# Changing a minibinder against a Dysgonomonas DUF3139 protein

The target is a DUF3139 domain-containing protein from Dysgonomonas, or possibly one domain of it: MSNRRNRSTRGIFTLCLIAALLYISYQRFWYTEEEKITMFYEDNRFSFELLKDKISTSSEDEDLRIIDSLKKKLSVRRYWITYDTEDTAIIHLNVDFENYIPPFEYRYCVKGLEESENKEGPTLKKLNDNWGIFR

The starting design is a 67-residue minibinder: QEYVLRDAAGREVAAIRVGDGDTVMYYGEPFPGDLDPDSPEYRRLRRQARALERRFEAIRAARRARR

Computed backbone of the complex, before any changes:
Amino acid sequence: MSNRRNRSTRGIFTLCLIAALLYISYQRFWYTEEEKITMFYEDNRFSFELLKDKISTSSEDEDLRIIDSLKKKLSVRRYWITYDTEDTAIIHLNVDFENYIPPFEYRYCVKGLEESENKEGPTLKKLNDNWGIFR
Amino acid sequence: QEYVLRDAAGREVAAIRVGDGDTVMYYGEPFPGDLDPDSPEYRRLRRQARALERRFEAIRAARRARR
């Protein structure tokens, strides 16, 4: 005969709580860093496009203030622009998510992701025709 | 060839680097809490960063002319 406890209702409640916590933990464990960074882009798509546009056309002090504000919103630590011999731009965005700097960056490639792949290696994750995540 | 702008703490806030056909301009965030956007130091850094951007545009124009 097994040891019987007078707390069977508490035991059932505890098991349900543990199962719920395990289910929630399971959902979180299956999202990779790549998937989280993709979701961050999708959640902030308009801001990424605006930042790209302002970086590309910045010519006034007001534009620089807007760039700084967008960098804070998007957790962009640093950005830069590379131009090839045909003056075609690739915009690079490095992010810092509070306590984590991912080992990859967002890139906007004016002529599409193929150009970046030819120069700097394959796209880690394609977000659309022009935006990707690169190592 | 490299042109670097640093804040008072020595952090790189902007740079131009010229490589094998590539030109790079960096804009880092020099703070979160160190500089007030209305402070004289912030305004100085922005003026210097804008001057650096103009030099970047001139380097690009010169590179286009050599094609």
């Amino acid at each position: 005969m097994s040891n019987r406890r007078n707390r069977s209702t508490r035991g059932i409640f505890t098991l349900c709580l543990i199962a719920a916590l395990l289910y929630i933990s399971y959902q979180r464990f299956w999202y990779t860093e790549e998937e989280k960074i993709t979701m961050f882009y999708e959640d902030n798509r308009f801001s990424f496009e605006l930042l790209k546009d302002k970086i590309s056309t910045s010519s006034e002090d007001e534009d620089l203030r807007i760039i700084d504000s967008l960098k804070k919103k998007l957790s962009v630590r640093r950005y830069w622009i590379t131009y090839d011999t045909e003056d075609t731009a690739i915009i690079h965005l490095n992010v810092d998510f509070e306590n984590y700097i991912p080992p990859f960056e967002y890139r906007y490639c004016v002529k599409g992701l193929e150009e970046s792949e030819n120069k700097e290696g394959p796209t880690l994750k394609k977000l659309n025709d022009n935006w990707g995540i690169f190592r | 060839q490299e042109y670097v702008l640093r804040d008072a703490a020595g952090r790189e806030v902007a740079a131009i680097r010229v490589g094998d056909g590539d030109t790079v301009m960096y804009y880092g965030e020099p703070f979160p809490g160190d500089l007030d956007p209305d402070s004289p130091e912030y305004r100085r850094l922005r003026r210097q960063a804008r001057a650096l951007e103009r030099r970047f545009e001139a380097i690009r124009a010169a590179r286009r002319a050599r094609r």

The site on the target combines a strand region, around R77 to D87, with a stretch of helix and loop from I55 to K72. The binder starts with its third strand against target R78 to W80, while its helix reaches target S59, D68, Y83 and D87.

All structures and binding effects here come from computation, not measurement. Each variant is made from, and compared with, the incumbent, meaning the best design so far.

## F31W, R46Y and E53K

What do F31W, R46Y and E53K do to predicted affinity? They raise it, and this variant becomes the incumbent.

On the binder's helix, R46 forms a salt bridge with target D68. Y46 instead rests against target L64 and R65 and hydrogen-bonds to the D61 backbone, using both its ring and its polarity. K53 bonds to the target's T57 backbone, where E53 only grazes S58 and L64. Loop residue W31 gains faint contact with target D68 and K71. The changes arrive together, so the credit cannot yet be divided.

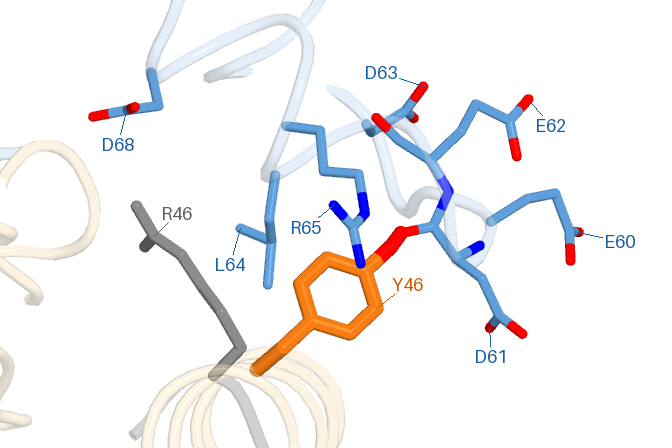
R46Y near target D61, L64, R65 and D68, with the old side chain gray, the new one orange and target residues blue. The close-ups each come from a single predicted structure, whose polar contacts are dashed; the discussion ignores those that don't recur across predictions.

## W31F

Is the W31F variant expected to bind the target worse? Yes, worse, so the incumbent keeps W31.

Either ring only brushes the target near D68. Elsewhere, binder Y46 loses its packing against target R65, and binder F56 against target I81, so tryptophan may help indirectly in this setting.

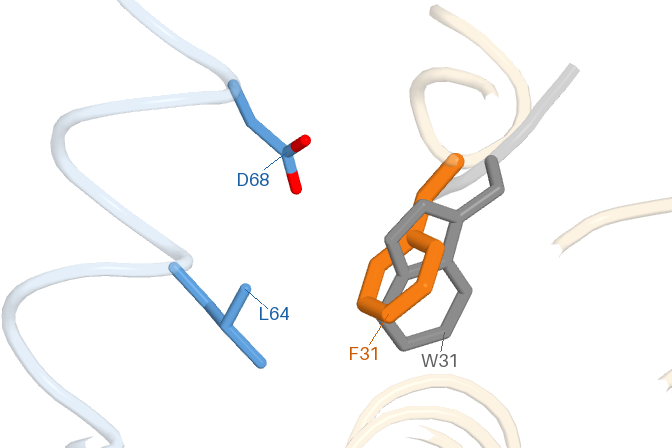
W31F beside target L64 and D68.

## Y27F, P32L and R64E

Would the binder bind better or worse after Y27F, P32L and R64E? Far worse, by prediction, with no reliable placement on the target.

The incumbent's helix residue R64 forms a salt bridge with target D87, which glutamate would probably repel. But strand residue 27 also loses its hydroxyl and loop residue 32 its rigid proline, so the cause is uncertain.

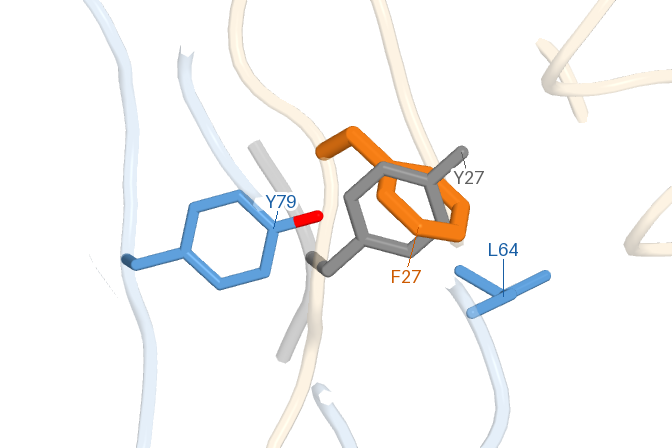
Y27F beside target L64 and Y79.

## E57Q

Is E57Q deleterious to modelled binding? Yes, severely, and the complex becomes uncertain.

E57, on the binder's helix, only skims target S56 and S58. Glutamine keeps its size and removes its charge, but such faint contacts do not explain the loss.

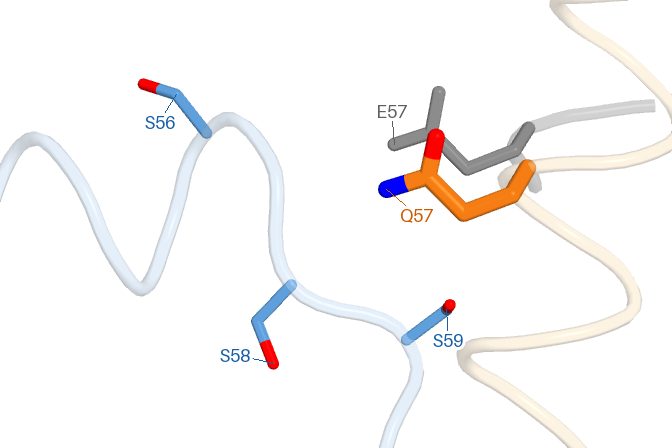
E57Q near target S56, S58 and S59.

## Y26A and R67W

How is predicted binding affected by Y26A and R67W? Very negatively, leaving no dependable bound structure.

Binder strand residue Y26 lies against target Y79, and terminal R67 contacts target T85 and E86, bonding to the T85 backbone. Removing the tyrosine ring or replacing the flexible arginine could each be costly.

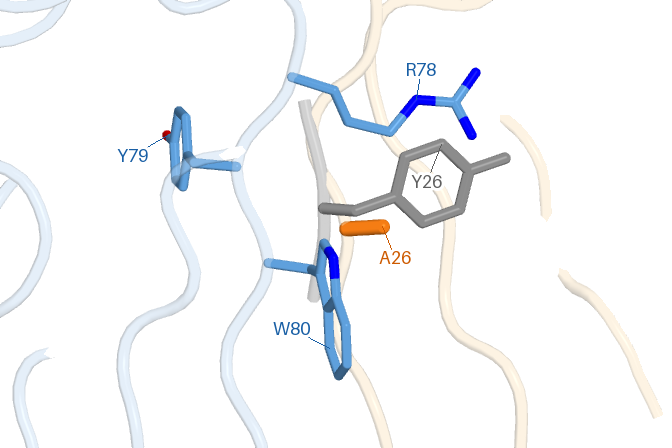
Y26A beside target R78, Y79 and W80.

## E57D

What does E57D do to computed affinity? It lowers it sharply, and the binder finds no convincing position.

Aspartate keeps the charge on a shorter side chain, so negative charge alone is evidently insufficient. The light contacts of binder E57 again offer no explanation.

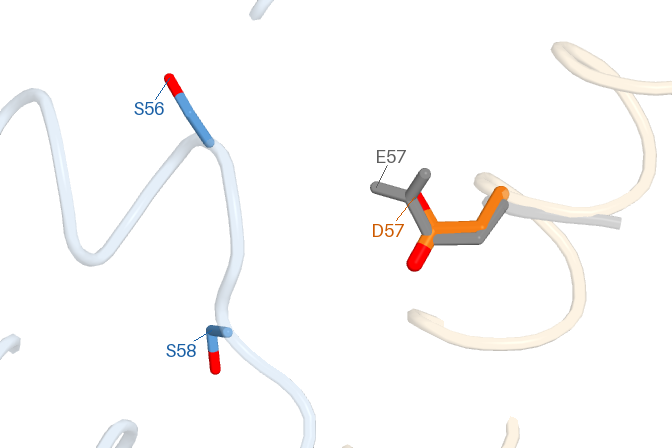
E57D near target S56 and S58.

## Y46T and E57R

Is the variant with Y46T and E57R going to bind worse? Yes, it is predicted to.

Binder R57 gains a hydrogen bond to the target's T57 backbone, but T46 only grazes target D61 and L64. Losing tyrosine's reach plausibly outweighs the gain, although replacing E57 may carry its own cost.

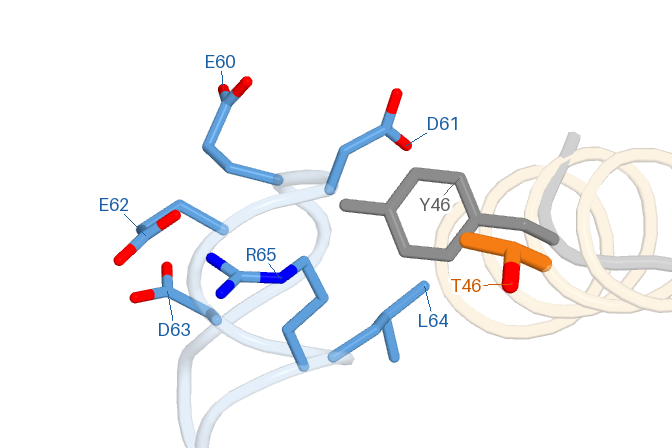
Y46T near target D61, L64 and R65.

## Y42V

Would binding be better or worse after Y42V? Much worse in the prediction, which yields no trustworthy complex.

In the incumbent, helix residue Y42 hardly meets target R65, so direct contact does not account for this. Valine is smaller and less suited to helices, and might disturb the binder's own shape.

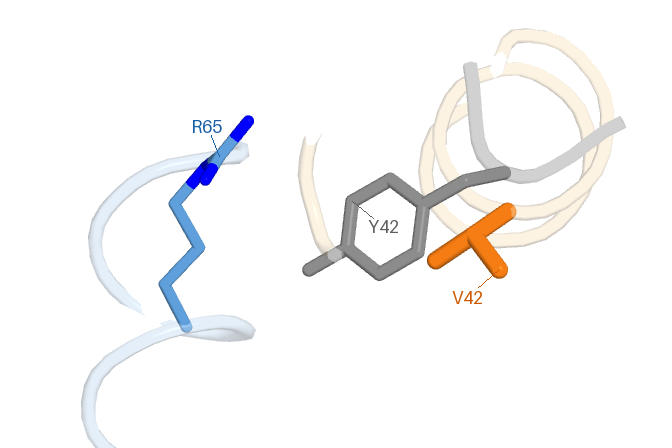
Y42V beside target R65.

## M25D and K53E

Are M25D and K53E deleterious to predicted binding? Yes, strongly, with no clear bound arrangement.

K53E removes the lysine that bonds to the target's T57 backbone, and glutamate cannot ordinarily donate such a bond. M25D puts a charged, poor strand former near target W80 and I81. Either could be responsible.

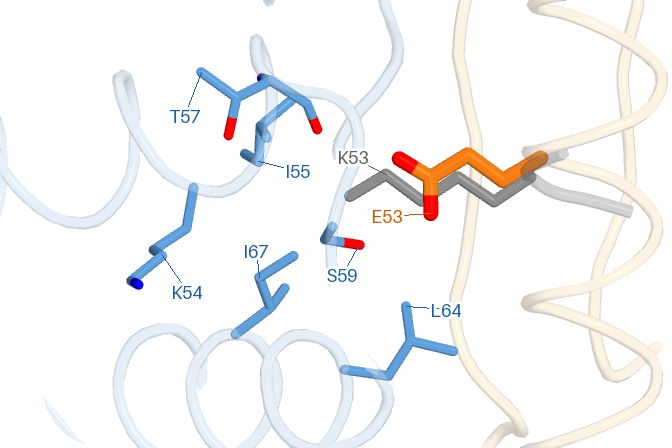
K53E, laid onto the incumbent's pose, near target T57, S59 and L64.

## Y27W

How is modelled binding affected by Y27W? Negatively.

The incumbent's Y27 lightly touches target R78 and Y79, whereas W27 packs against target L64 and Y79 and pairs with the Y79 backbone. These gains leave the result unexplained, and show that added contact need not improve a design.

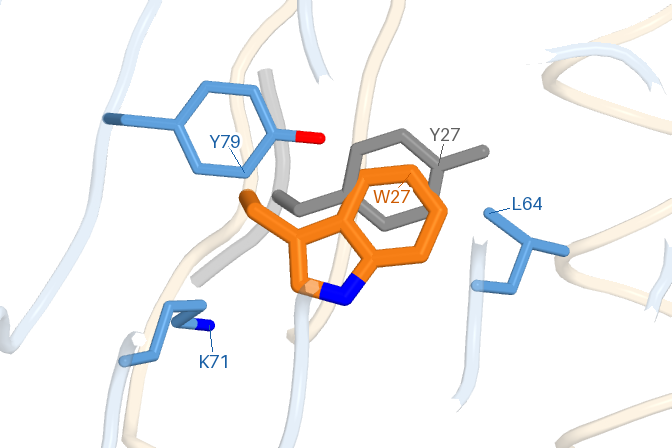
Y27W among target L64, K71 and Y79.

## Y42I, Y46R and K53E

What do Y42I, Y46R and K53E do to expected affinity? They lower it greatly, and the binder's placement becomes unreliable.

Binder positions 46 and 53 revert to their starting residues, giving up the side chains that bond to the target backbone at D61 and T57. Isoleucine at 42 branches near the backbone, like valine, and may add to the damage.

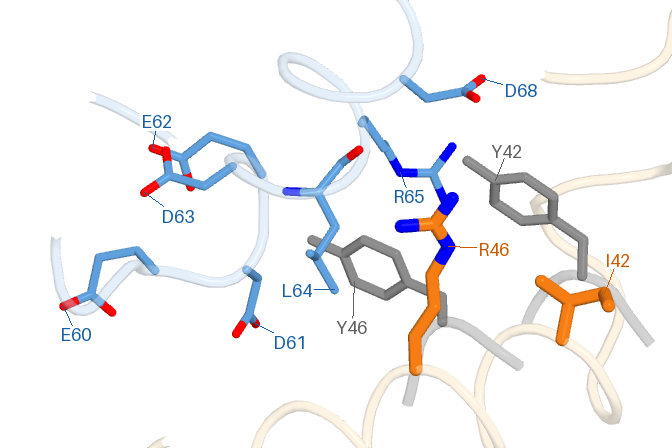
Y46R and Y42I, laid onto the incumbent's pose, near target D61, L64, R65 and D68.

## D20E, Y46W and R64K

Is the variant with D20E, Y46W and R64K predicted to bind worse? Yes, worse.

Binder W46 still meets target L64 but lacks the D61 hydrogen bond and R65 packing, suggesting that a ring alone cannot replace tyrosine. Binder K64 keeps the salt bridge to target D87 without arginine's packing. Loop position 20 has no lasting contact either way.

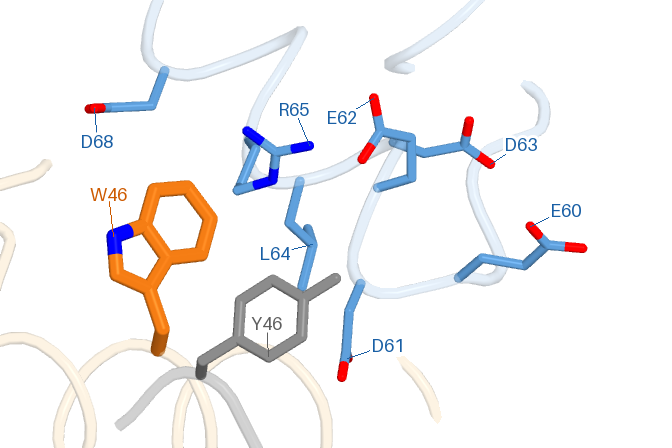
Y46W near target D61, L64 and R65.

## T23L and W31F

Would the binder bind better or worse after T23L and W31F? Better, by prediction, and both changes pass into the new incumbent.

On the binder's strand, T23 only brushes target T82 and Y83, while L23 pairs backbone to backbone with Y83. Binder F31 bonds through its backbone to target K71, which W31 merely grazes. Since W31F alone is unfavorable, leucine probably drives the gain, perhaps by settling the strand, though the changes may cooperate.

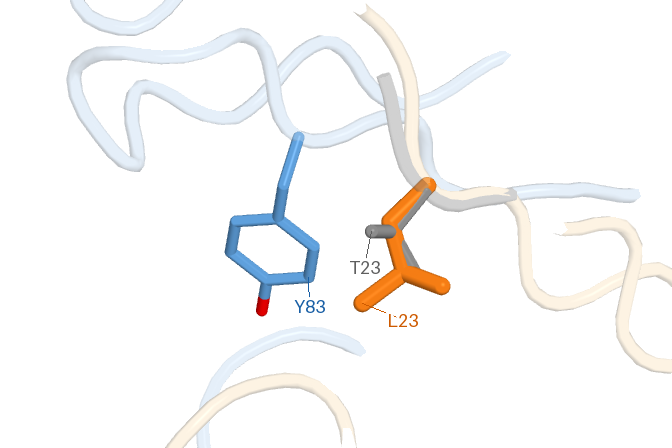
T23L beside target Y83.

## Y27T and E29L

Are Y27T and E29L deleterious to computed binding? Yes, and the incumbent stays.

Binder T27 preserves the backbone pairing and packing that Y27 now has with target Y79. In the adjoining loop, L29 loses glutamate's salt bridge and packing with target R77. That is a plausible cause, but binder G21 and F31 also lose backbone bonds to the target.

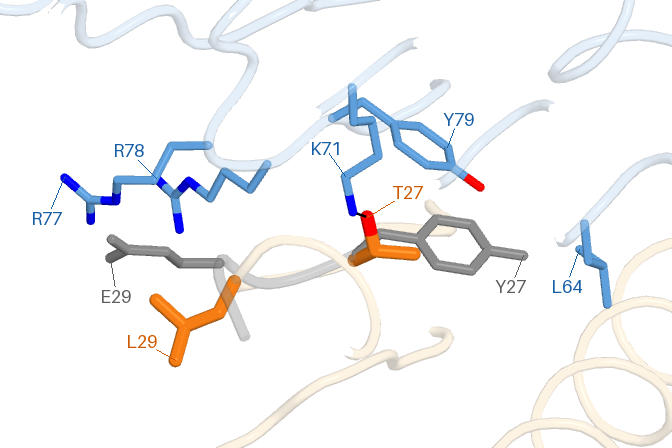
Y27T and E29L near target K71, R77 and Y79.

## V24I and M25Q

How is predicted binding affected by V24I and M25Q? Very negatively.

In the incumbent, binder L23 pairs with target Y83 and binder M25 with target I81. In the variant, I24 and Y26 take over those partners, and Q25 lies against target T82. The strand appears to slip by one residue, and binder G21 loses its bond to target T85.

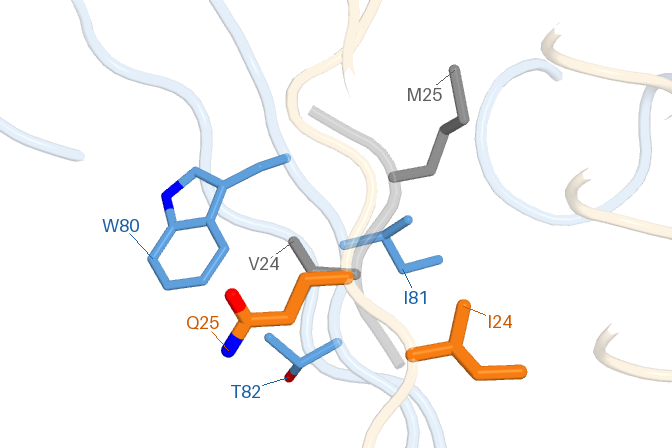
V24I and M25Q beside target W80, I81 and T82.

## V24T

What does V24T do to modelled affinity? It raises it, making this variant the incumbent.

Binder V24 rests against target W80 and T82. Threonine has nearly the same shape and keeps the W80 contact, while adding a hydrogen bond to T82. Its hydroxyl likely suits this partly polar patch.

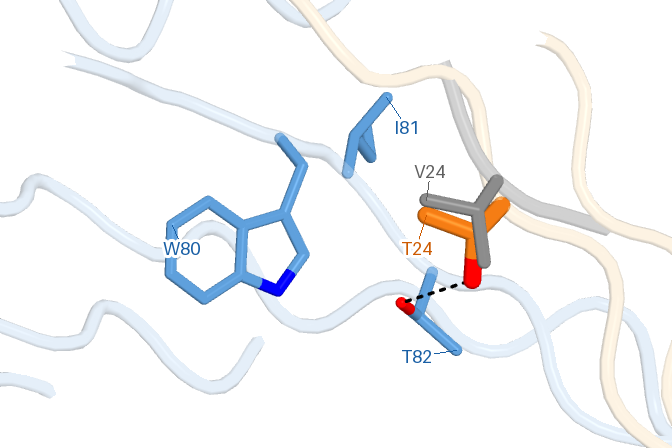
V24T beside target W80, I81 and T82.

## Y27R and R64G

Is the variant with Y27R and R64G expected to bind worse? Yes, far worse.

Binder R27 loses tyrosine's pairing and packing with target Y79, and brings positive charge near target R77 and R78. Binder G64 gives up the salt bridge to target D87 and may loosen the helix. Both changes could contribute.

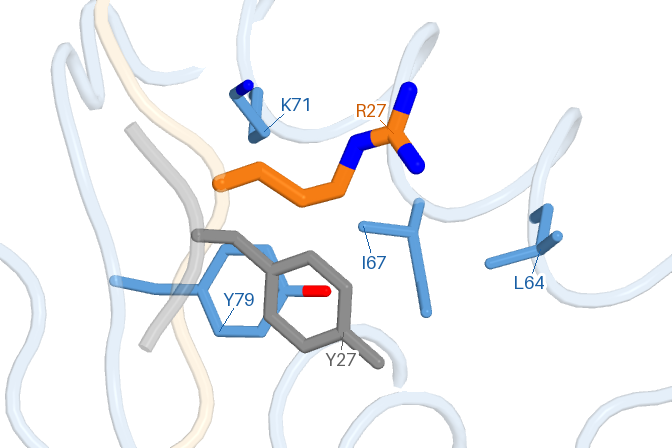
Y27R among target L64, I67, K71 and Y79.

## What this target wants from a binder

The best design overall carries T23L, V24T, R46Y and E53K, with position 31 back at phenylalanine. It is predicted to bind far better than the start, through a confidently modelled interface.

Its sequence is: QEYVLRDAAGREVAAIRVGDGDLTMYYGEPFPGDLDPDSPEYRRLYRQARALKRRFEAIRAARRARR

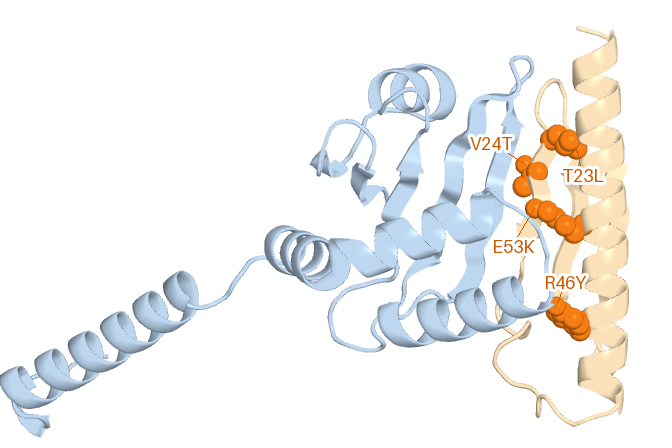
The final complex, with the target pale blue, the binder pale orange and side chains that differ from the start as orange spheres.

The predictions favor a binder strand held in register, with the backbones of G21, L23, M25 and Y27 paired to target T85, Y83, I81 and Y79. They prefer leucine at binder position 23, a small, branched, polar threonine at 24, and tyrosines at 26 and 27. An acidic residue at 29 complements target R77.

On the binder's helix, they favor tyrosine at 46 against target D61 and L64, lysine at 53 near target S59, and arginines at 60 and 64 facing target D87. Several of these preferences rest on combined changes or on contacts alone.

Single changes argue against valine at binder position 42, glutamine or aspartate at 57, and tryptophan at 27, even though the residues they replace make little contact. The predictions also disfavor combinations that shift the strand or remove the salt bridges to target R77 and D87.